# A nanobody interface with phosphoribosylglycinamide formyltransferase 1

The target, bacterial phosphoribosylglycinamide formyltransferase 1: MTRRAPVAVLLSGSGRTLENFLGRIGEGTLPLEVRAVVSSRAHVRGVEIADDAGIPCGVFPRRDYTSVAEHNAAINGWLADKGVGMIVLAGYLCFYIPPADFDGPVVNIHPALLPKHGGKGMYGLRVHEAVLAAGETETGCTVHLVSEKYDEGAVLGQERVPVLPDDDADILAARVFAAECELYPRVLGELAAGLT

The starting nanobody: EVQLVESGGGLVQPGGSLTLSCAASGSSVSDYDMAWYRQAPGKKRELVAGIIVEDDTFYMDSVKGRFTISRDNAKNSVYLQMNSLRAEDTAVYYCAADGSGSGLINVDYWGQGTLVTVSS

Structure prediction before any mutation:
């Protein structure tokens, strides 16, 4: 019998990564239990996905709070009674600071081969445009622990994909996302095994 | 359905300024990542500037310091202030909206475009 690690998923948008997780959980190939979803946006697909799955979902728009600290205090206050042992960022566009006494992993995925193309302001289409502008022949995605600095936590895994001659940012983004859909569940499953 | 209508394009001399406007209907611009793209003849459409729901902004390198994107939620509009215009800024400019949170990778809605010509 495989124990399922209780997690929270943080998102700001489409929830395609959450949807991938839920599919794999339903198939029995990802030993997680998603106990809570946090969204920074009210009217996004990711909220609908959580609601359809019967998962408690809290919405915390950044603009409703006067500071990063107050924003995170609201999120962490809401999460405090959900019994989560791991926090998973999955398309979350705000700065997350876990509670000081949280002793589980906080994990993120970045759509580049860190340390390349990381840091403040490097998200979404901007990342893939930077890869193309640099003339790179290879890119990918990186799963890492969250630290006090953007994209500078310990790397837990990487998946490489080619950059092809006719790529534009949209095509490249789709290829990277396909790799993310394999890499992120694999790394999270390994982390979950270490927590049980 | 969101509809986006651009205006403010025209002919301007090098060094001049224009303000482009994008009026939205059908939904609030505050719920979307908004962007300006441009397409010069014979070239691929490229991202010029963006403003996400969280109000962070970003710009392509060649327009930093010259262009400013802004959002006015009360008027349900997005603006592109273009200063110090150059001949290479000549293009059709498109307003774009992404409600998916993809960071403008998957644009949901496009405007019809407004032509900016920078010429002496």
């Amino acid at each position: 019998m495989t124990r399922r690690a209780p997690v929270a998923v943080l998102l700001s948008g489409s929830g395609r990564t959450l949807e991938n997780f839920l599919g794999r959980i339903g198939e029995g190939t990802l030993p997680l239990e998603v106990r809570a979803v946090v969204s920074s946006r009210a009217h996004v697909r990711g909220v609908e996905i959580a609601d359809d799955a019967g998962i408690p979902c809290g919405v915390f728009p950044r603009r409703d709070y006067t500071s990063v600290a107050e924003h995170n205090a609201a999120i962490n206050g809401w999460l405090a009674d959900k019994g989560v042992g791991m926090i998973v960022l999955a398309g979350y566009l705000c700065f997350y600071i876990p509670p000081a006494d949280f002793d589980g992993p906080v994990v993120n995925i970045h759509p580049a081969l860190l340390p390349k193309h990381g840091g403040k302001g490097m998200y979404g289409l901007r990342v893939h445009e930077a890869v193309l502008a640099a003339g790179e022949t290879e890119t990918g995605c990186t799963v890492h622990l969250v630290s006090e600095k953007y994209d500078e936590g310990a790397v837990l895994g990487q998946e490489r994909v080619p950059v092809l001659p006719d790529d534009d940012a949209d095509i490249l983004a789709a290829r990277v996302f396909a790799a993310e859909c394999e890499l992120y569940p694999r790394v999270l499953g390994e982390l979950a095994a270490g927590l049980t | 359905e969101v509809q986006l209508v651009e205006s403010g394009g025209g002919l301007v001399q090098p060094g001049g300024s224009l303000t482009l406007s994008c009026a939205a209907s059908g939904s609030s611009v505050s719920d979307y990542d908004m962007a300006w793209y441009r397409q010069a003849p014979g070239k691929k459409r490229e991202l010029v500037a963006g403003i996400i729901v969280e109000d962070d902004t970003f710009y392509m390198d060649s327009v930093k310091g010259r262009f400013t994107i802004s959002r006015d939620n009360a008027k349900n509009s997005v603006y592109l202030q273009m200063n110090s215009l150059r001949a290479e800024d000549t293009a059709v400019y498109y307003c774009a909206a992404d409600g998916s949170g993809s960071g403008l990778i998957n644009v949901d809605y496009w405007g019809q475009g407004t032509l900016v010509t920078v010429s002496s």

Residues are numbered sequentially along each chain, without an antibody numbering scheme. Every structure and binding effect here is computed rather than measured.

The site combines a basic patch, around target R41, R62 and R63, with a stretch where target Y123 and G124 lead from a loop into a helix bearing L125 and R126. The binder's CDR1 and CDR2 face the basic patch, CDR2 also reaches Y123, and CDR3 and the framework meet the helix. Each design is made from, and compared with, the best one so far, called the incumbent.

## CDR3 and the edge of CDR1

Here is what S100→A does to this binder: it sharply lowers predicted affinity. Binder S100 only grazes target G13 and S14, yet the alanine design cannot be placed reliably on the target. Such light contacts do not explain the loss, though the hydroxyl may help shape CDR3.

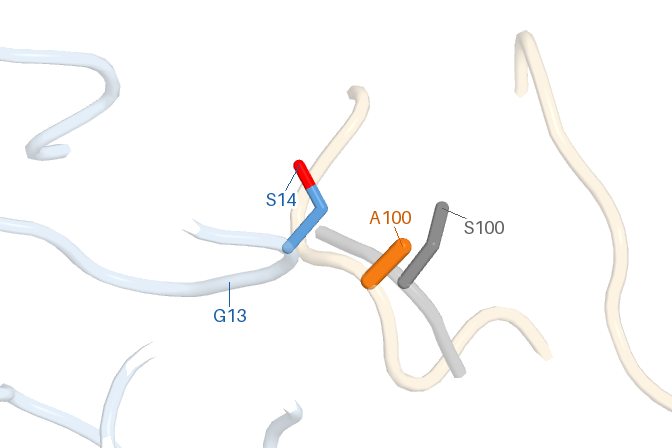
S100→A beside target G13 and S14, with the old side chain in gray, the new one in orange and target residues in blue. In every panel, a dashed line is a polar contact in that particular model; a bond that most other predictions lack is treated as absent in the text.

Carrying D31→E + S102→R, the binder forms a predicted interaction weaker than the incumbent's. Binder D31 brushes target H43, and binder S102 brushes target G124 and L125. With longer side chains at both positions, no dependable binding mode emerges. An added positive charge may sit poorly at this arginine-rich site, but neither mutation can be blamed individually.

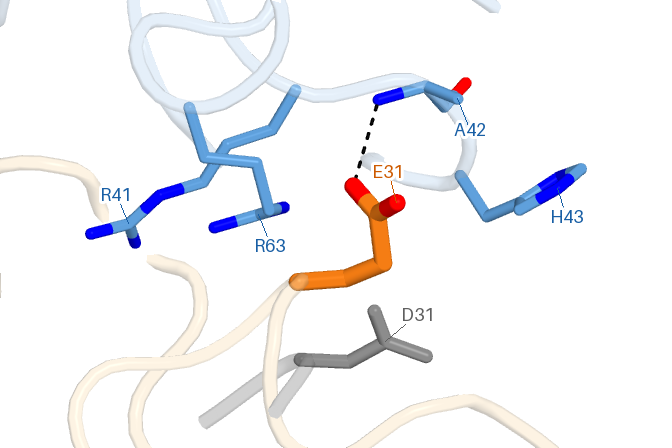
D31→E with target R41, A42, H43 and R63.

For the L104→V design, modelled binding is much weaker than the incumbent's. Binder L104 only just reaches target L125, and with valine the complex has no well-defined arrangement. A shorter side chain that branches next to the backbone may both fall short of its partner and constrain CDR3. The starting sequence remains the incumbent.

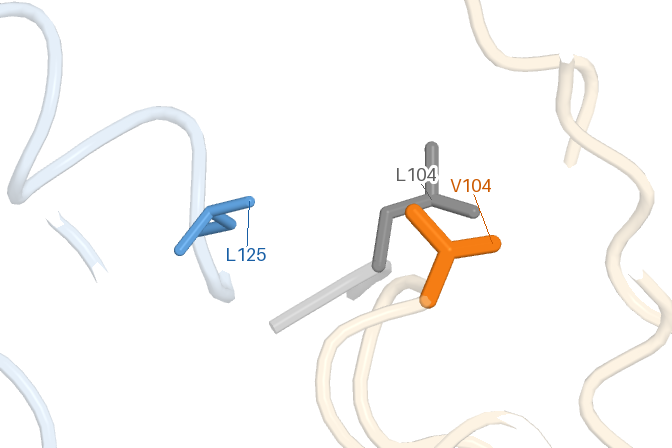
L104→V beside target L125.

## The surface around target Y123 and L125

Owing to I52→L, the predicted complex strengthens, and this design becomes the incumbent. Binder residue 52, in CDR2, rests against target Y123 both before and after. Leucine keeps the size and nonpolar character of isoleucine but branches farther from the backbone, so the gain plausibly reflects a better fit to the same ring.

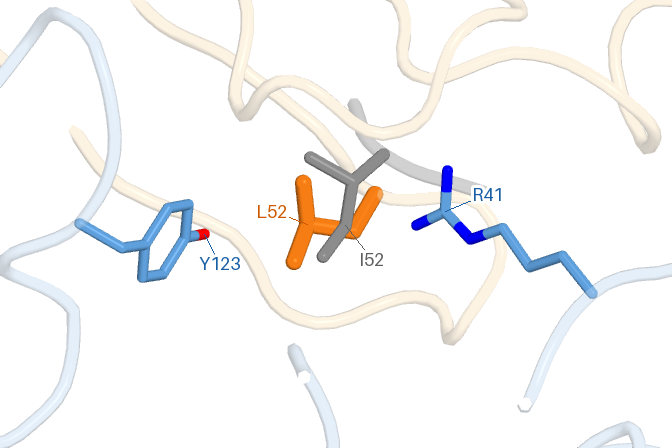
I52→L with target R41 and Y123.

Here is what S28→N + L104→F does: it raises predicted affinity, and both mutations are carried forward. Binder residue 28, in CDR1, has no lasting target contact in either form, whereas binder F104 settles against target L125, which leucine only skimmed. Elsewhere, binder D55 gains a salt bridge to target R63, binder S30 loses its backbone hydrogen bond to that arginine, and binder Y37 parts from L125. The broad aromatic ring is a plausible source of the gain, but this design cannot separate the two mutations.

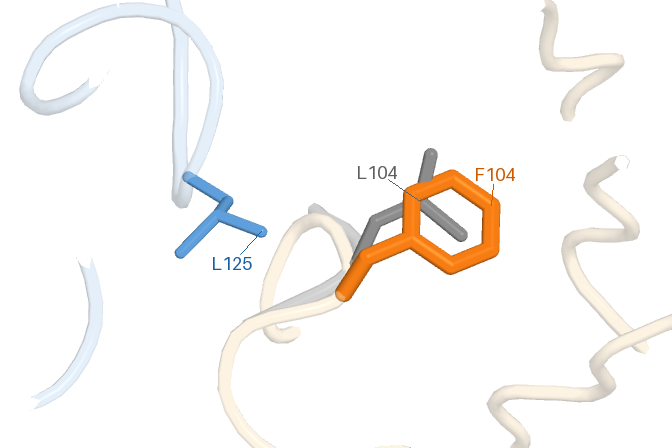
L104→F beside target L125.

## CDR2 at the basic patch

Carrying E54→D, the binder is expected to hold the target far more weakly than the incumbent does. Binder E54 forms a salt bridge with target R41 and lies against target R62 and C94, while the aspartate design finds no convincing placement. The charge is unchanged, so the likely issue is reach: with one methylene fewer, the carboxylate may fall short of the arginine.

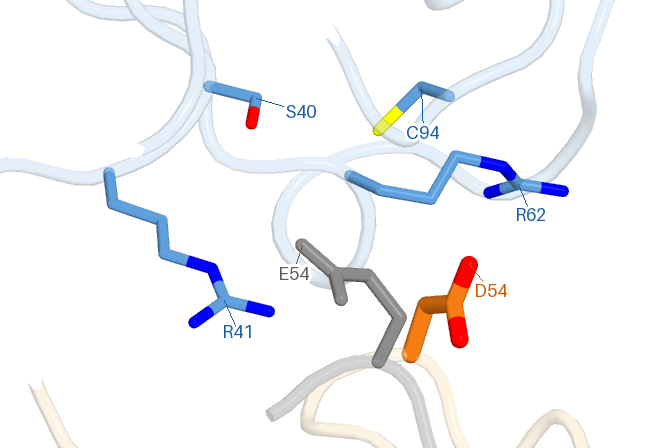
E54→D with target S40, R41, R62 and C94.

## Side chains and backbone along CDR3

In the I105→S design, computed binding falls far below the incumbent's. Binder I105 nestles against target G124, L125 and A173, whereas serine makes only glancing contact with target L125 and D170. The backbone hydrogen bond between binder S30 and target R63 returns but does not compensate. A small polar side chain probably leaves this nonpolar surface poorly covered.

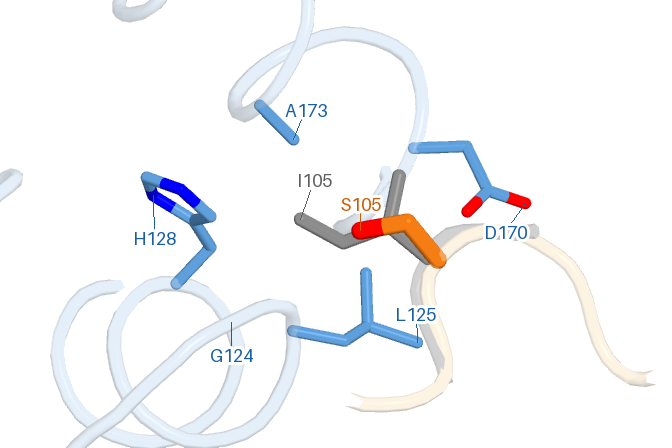
I105→S with target G124, L125, H128, D170 and A173.

Owing to G99→P, the modelled complex strengthens, and the proline joins the incumbent. Binder residue 99 has only a faint contact with target V44 in either form. Farther along CDR3, however, binder N106 now leans on target D170 and makes a backbone hydrogen bond to it. Proline restricts a backbone that glycine leaves flexible, so it may hold the loop in a shape that presents N106 to the target.

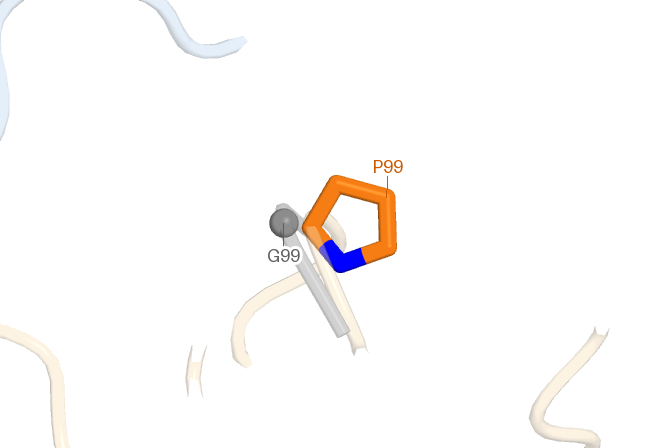
G99→P, with no target residue near enough to be drawn.

Here is what G103→L does to the binder: it greatly lowers predicted affinity. Binder G103 makes a backbone-to-backbone hydrogen bond with target L125. Leucine keeps that bond and adds contact with target L93, Y123 and G124, while binder K44 meets target D168. Binder N106, however, loses its hold on target D170. Making room for the side chain may distort CDR3 at a cost the new contacts cannot repay.

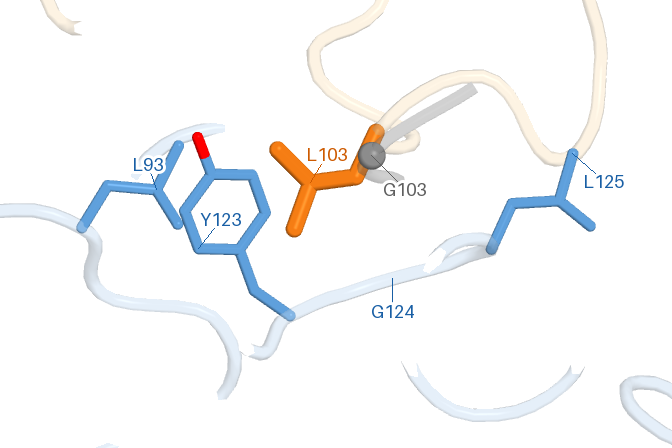
G103→L with target L93, Y123, G124 and L125.

Carrying F104→R, the binder forms a far weaker predicted interaction than the incumbent. Phenylalanine lies against target L125, but the arginine design has no reliable bound geometry. Length alone seems insufficient here, since a leucine offers a charged group nothing in exchange for the water it would shed.

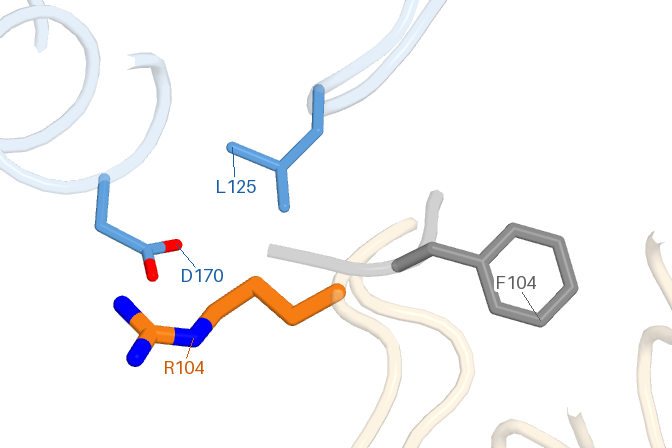
F104→R with target L125 and D170.

## The acidic residues facing target R41

When E54→D is assessed again, now in a binder containing P99, modelled binding is far weaker than the incumbent's. Glutamate pairs with target R41 and touches target C94, and aspartate once more leaves the binder's position uncertain. The same result in both backgrounds supports the inference that this acid needs its full length.

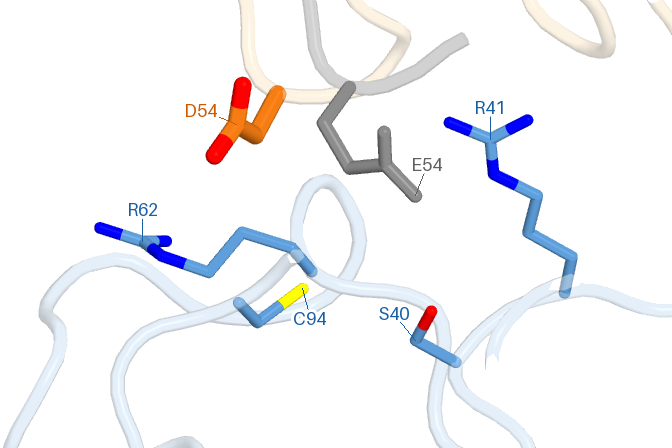
E54→D near target S40, R41, R62 and C94.

Owing to D33→Y, the predicted complex weakens severely. Binder D33, in CDR1, also forms a salt bridge with target R41, and the tyrosine design yields no trustworthy complex. The mutation removes a negative charge and introduces a bulky ring, either of which could upset the pairing.

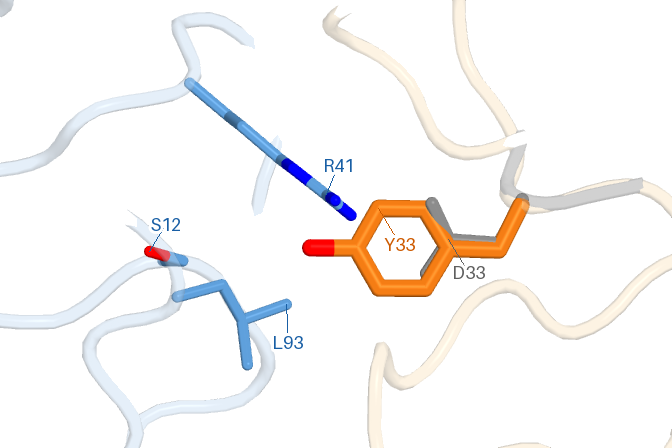
D33→Y laid onto the earlier design's pose, with target R41 and L93.

## Aromatic residues near target L125 and R126

Here is what the reversion F104→L does: it lowers expected affinity by a wide margin. Contact with target L125 fades to a light touch, and binder N106 loses both its hydrogen bond and its packing with target D170. Because binder N28 stays in place, this design isolates the value of phenylalanine in the current background. Together with valine and arginine, it suggests that position 104 suits a large nonpolar group, perhaps partly as a support for CDR3.

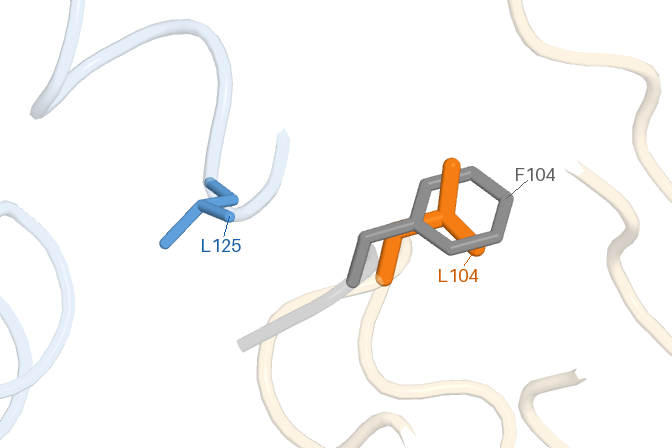
F104→L beside target L125.

Carrying F58→Q, the binder forms a stronger computed interaction than the incumbent and takes its place. In CDR2, binder F58 lies against target R126. Glutamine keeps that contact, also meets target Y123, and hydrogen-bonds to the backbone of target G121, which a phenyl ring cannot do.

The framework contacts shift too. Binder K44 gains a hydrogen bond to the backbone of target D167, and binder L47 gains packing and a backbone hydrogen bond with R126. Meanwhile, binder D55 loses its salt bridge to target R63, and binder F104 its close contact with target L125. The benefit may come from the amide together with a reseating of the whole binder.

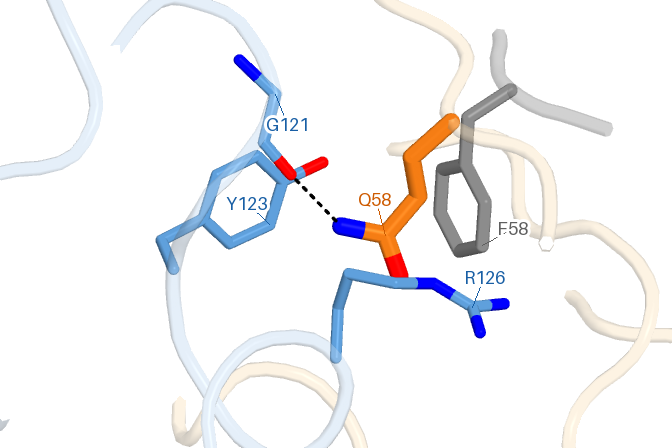
F58→Q with target G121, Y123 and R126.

## The region between target R41 and Y123

For the V53→F design, predicted binding is much weaker than the incumbent's. Binder V53, in CDR2, sits against target R41 and makes a backbone hydrogen bond to target R63. With phenylalanine, no clear docking arrangement emerges. The ring may crowd the arginine that binder D33 and E54 both engage.

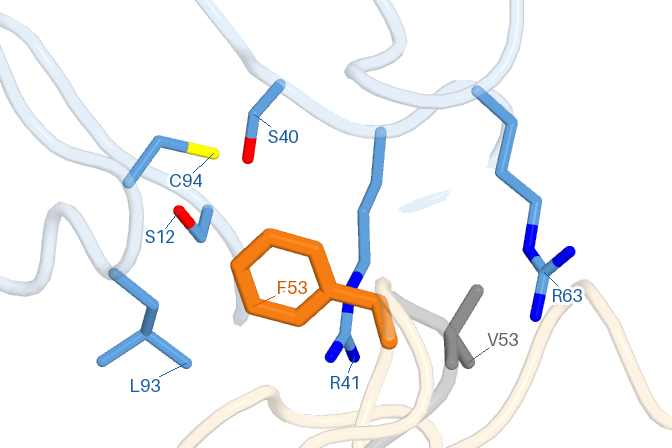
V53→F with target S12, S40, R41, R63, L93 and C94.

Owing to G103→H, the modelled complex weakens greatly. Histidine preserves glycine's backbone bond to target L125 and adds contact with target L93, Y123 and G124. Target R126 changes partners, leaving binder L47 for a backbone hydrogen bond with binder Y59 and a salt bridge with binder D61. Binder E54 also loses touch with target R62. As with leucine, bulk here seems to be accommodated by disturbing other parts of the interface.

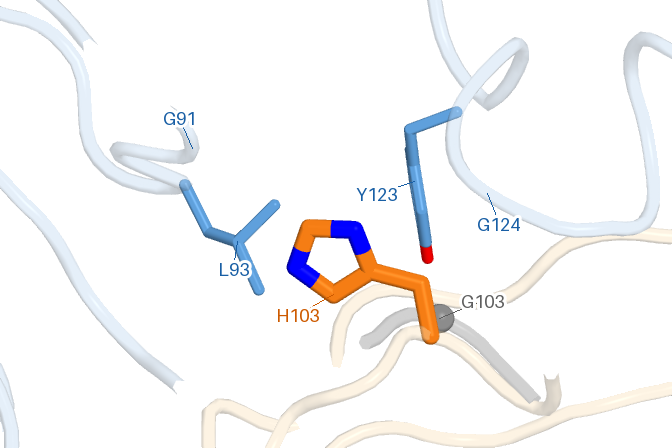
G103→H with target G91, L93, Y123 and G124.

Here is what D33→Q does: it steeply lowers predicted affinity. Glutamine can form hydrogen bonds but cannot reproduce aspartate's salt bridge to target R41, and the design has no settled position on the target. Since a neutral amide and an aromatic ring both fare badly, the missing charge is the simplest shared explanation, although both are also larger than aspartate.

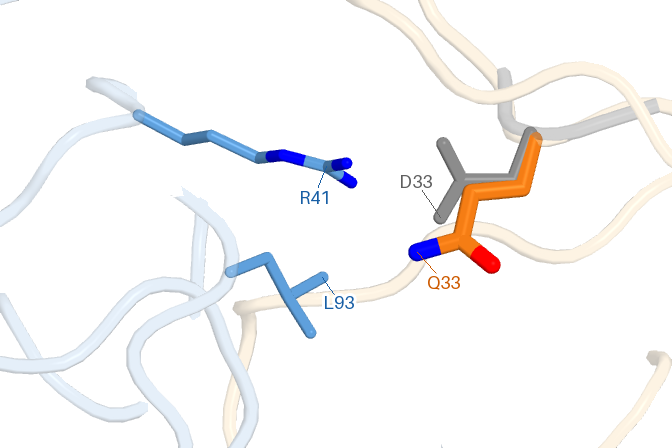
D33→Q laid onto the earlier design's pose, with target R41 and L93.

Carrying G103→F, the binder is predicted to interact far more weakly than the incumbent. The backbone bond to target L125 survives, and the ring reaches target S12, L93 and Y123. However, binder E54 leaves target R62, and binder N106 loses its backbone hydrogen bond to target D170. Aliphatic, polar and aromatic replacements all add local contacts at the expense of others, which suggests a need for glycine's small size or backbone freedom.

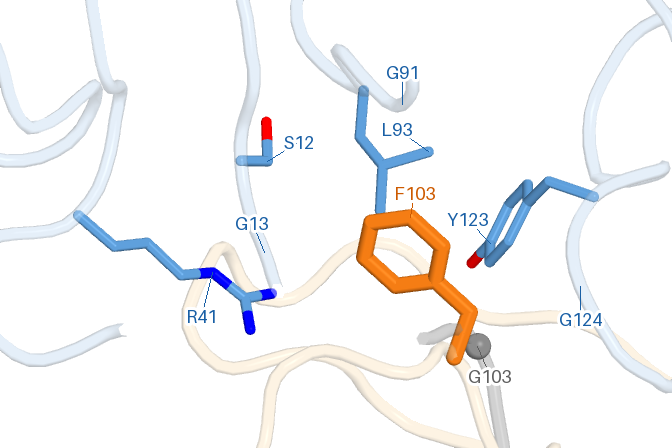
G103→F with target S12, G13, R41, G91, L93, Y123 and G124.

## The interface as a whole

The best design carries S28→N + I52→L + F58→Q + G99→P + L104→F. It is predicted to bind far better than the starting nanobody, and its interface is modelled with confidence.

Its sequence: EVQLVESGGGLVQPGGSLTLSCAASGSNVSDYDMAWYRQAPGKKRELVAGILVEDDTQYMDSVKGRFTISRDNAKNSVYLQMNSLRAEDTAVYYCAADPSGSGFINVDYWGQGTLVTVSS

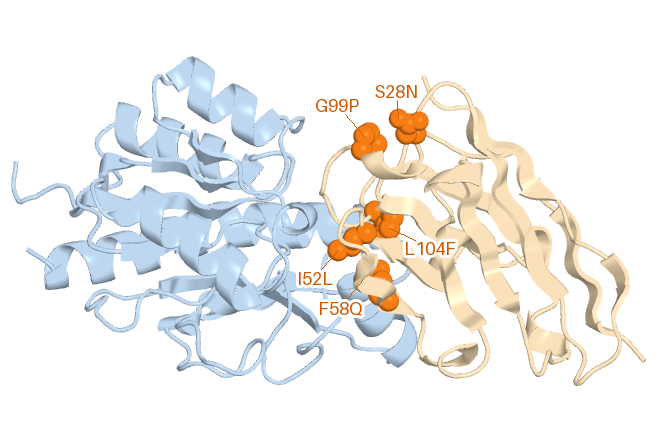
The whole final complex, with the target in pale blue, the binder in pale orange and the side chains that differ from the start as orange spheres.

At the basic patch, the predictions favor acids of the appropriate length around target R41: aspartate at binder position 33 and glutamate at 54, with a compact valine at 53. Near target Y123, they favor leucine at binder position 52 and glutamine at 58, whose amide can reach the target backbone. Binder framework residues Y37, K44 and L47 also contact the target, though their preferences are untested.

In CDR3, the predictions favor proline at 99, serine at 100, glycine at 103 where the backbone bonds to target L125, and a nonpolar isoleucine at 105, with binder N106 placed against target D170. Phenylalanine is the preferred residue among those tried at 104, even though it no longer presses on L125 in the best design. Binder N28 has no demonstrated contribution of its own.

The predictions argue against neutralizing binder position 33, shortening 54, adding bulk at 53 or 103, removing the hydroxyl at 100, placing a smaller or charged residue at 104, and making 105 small and polar.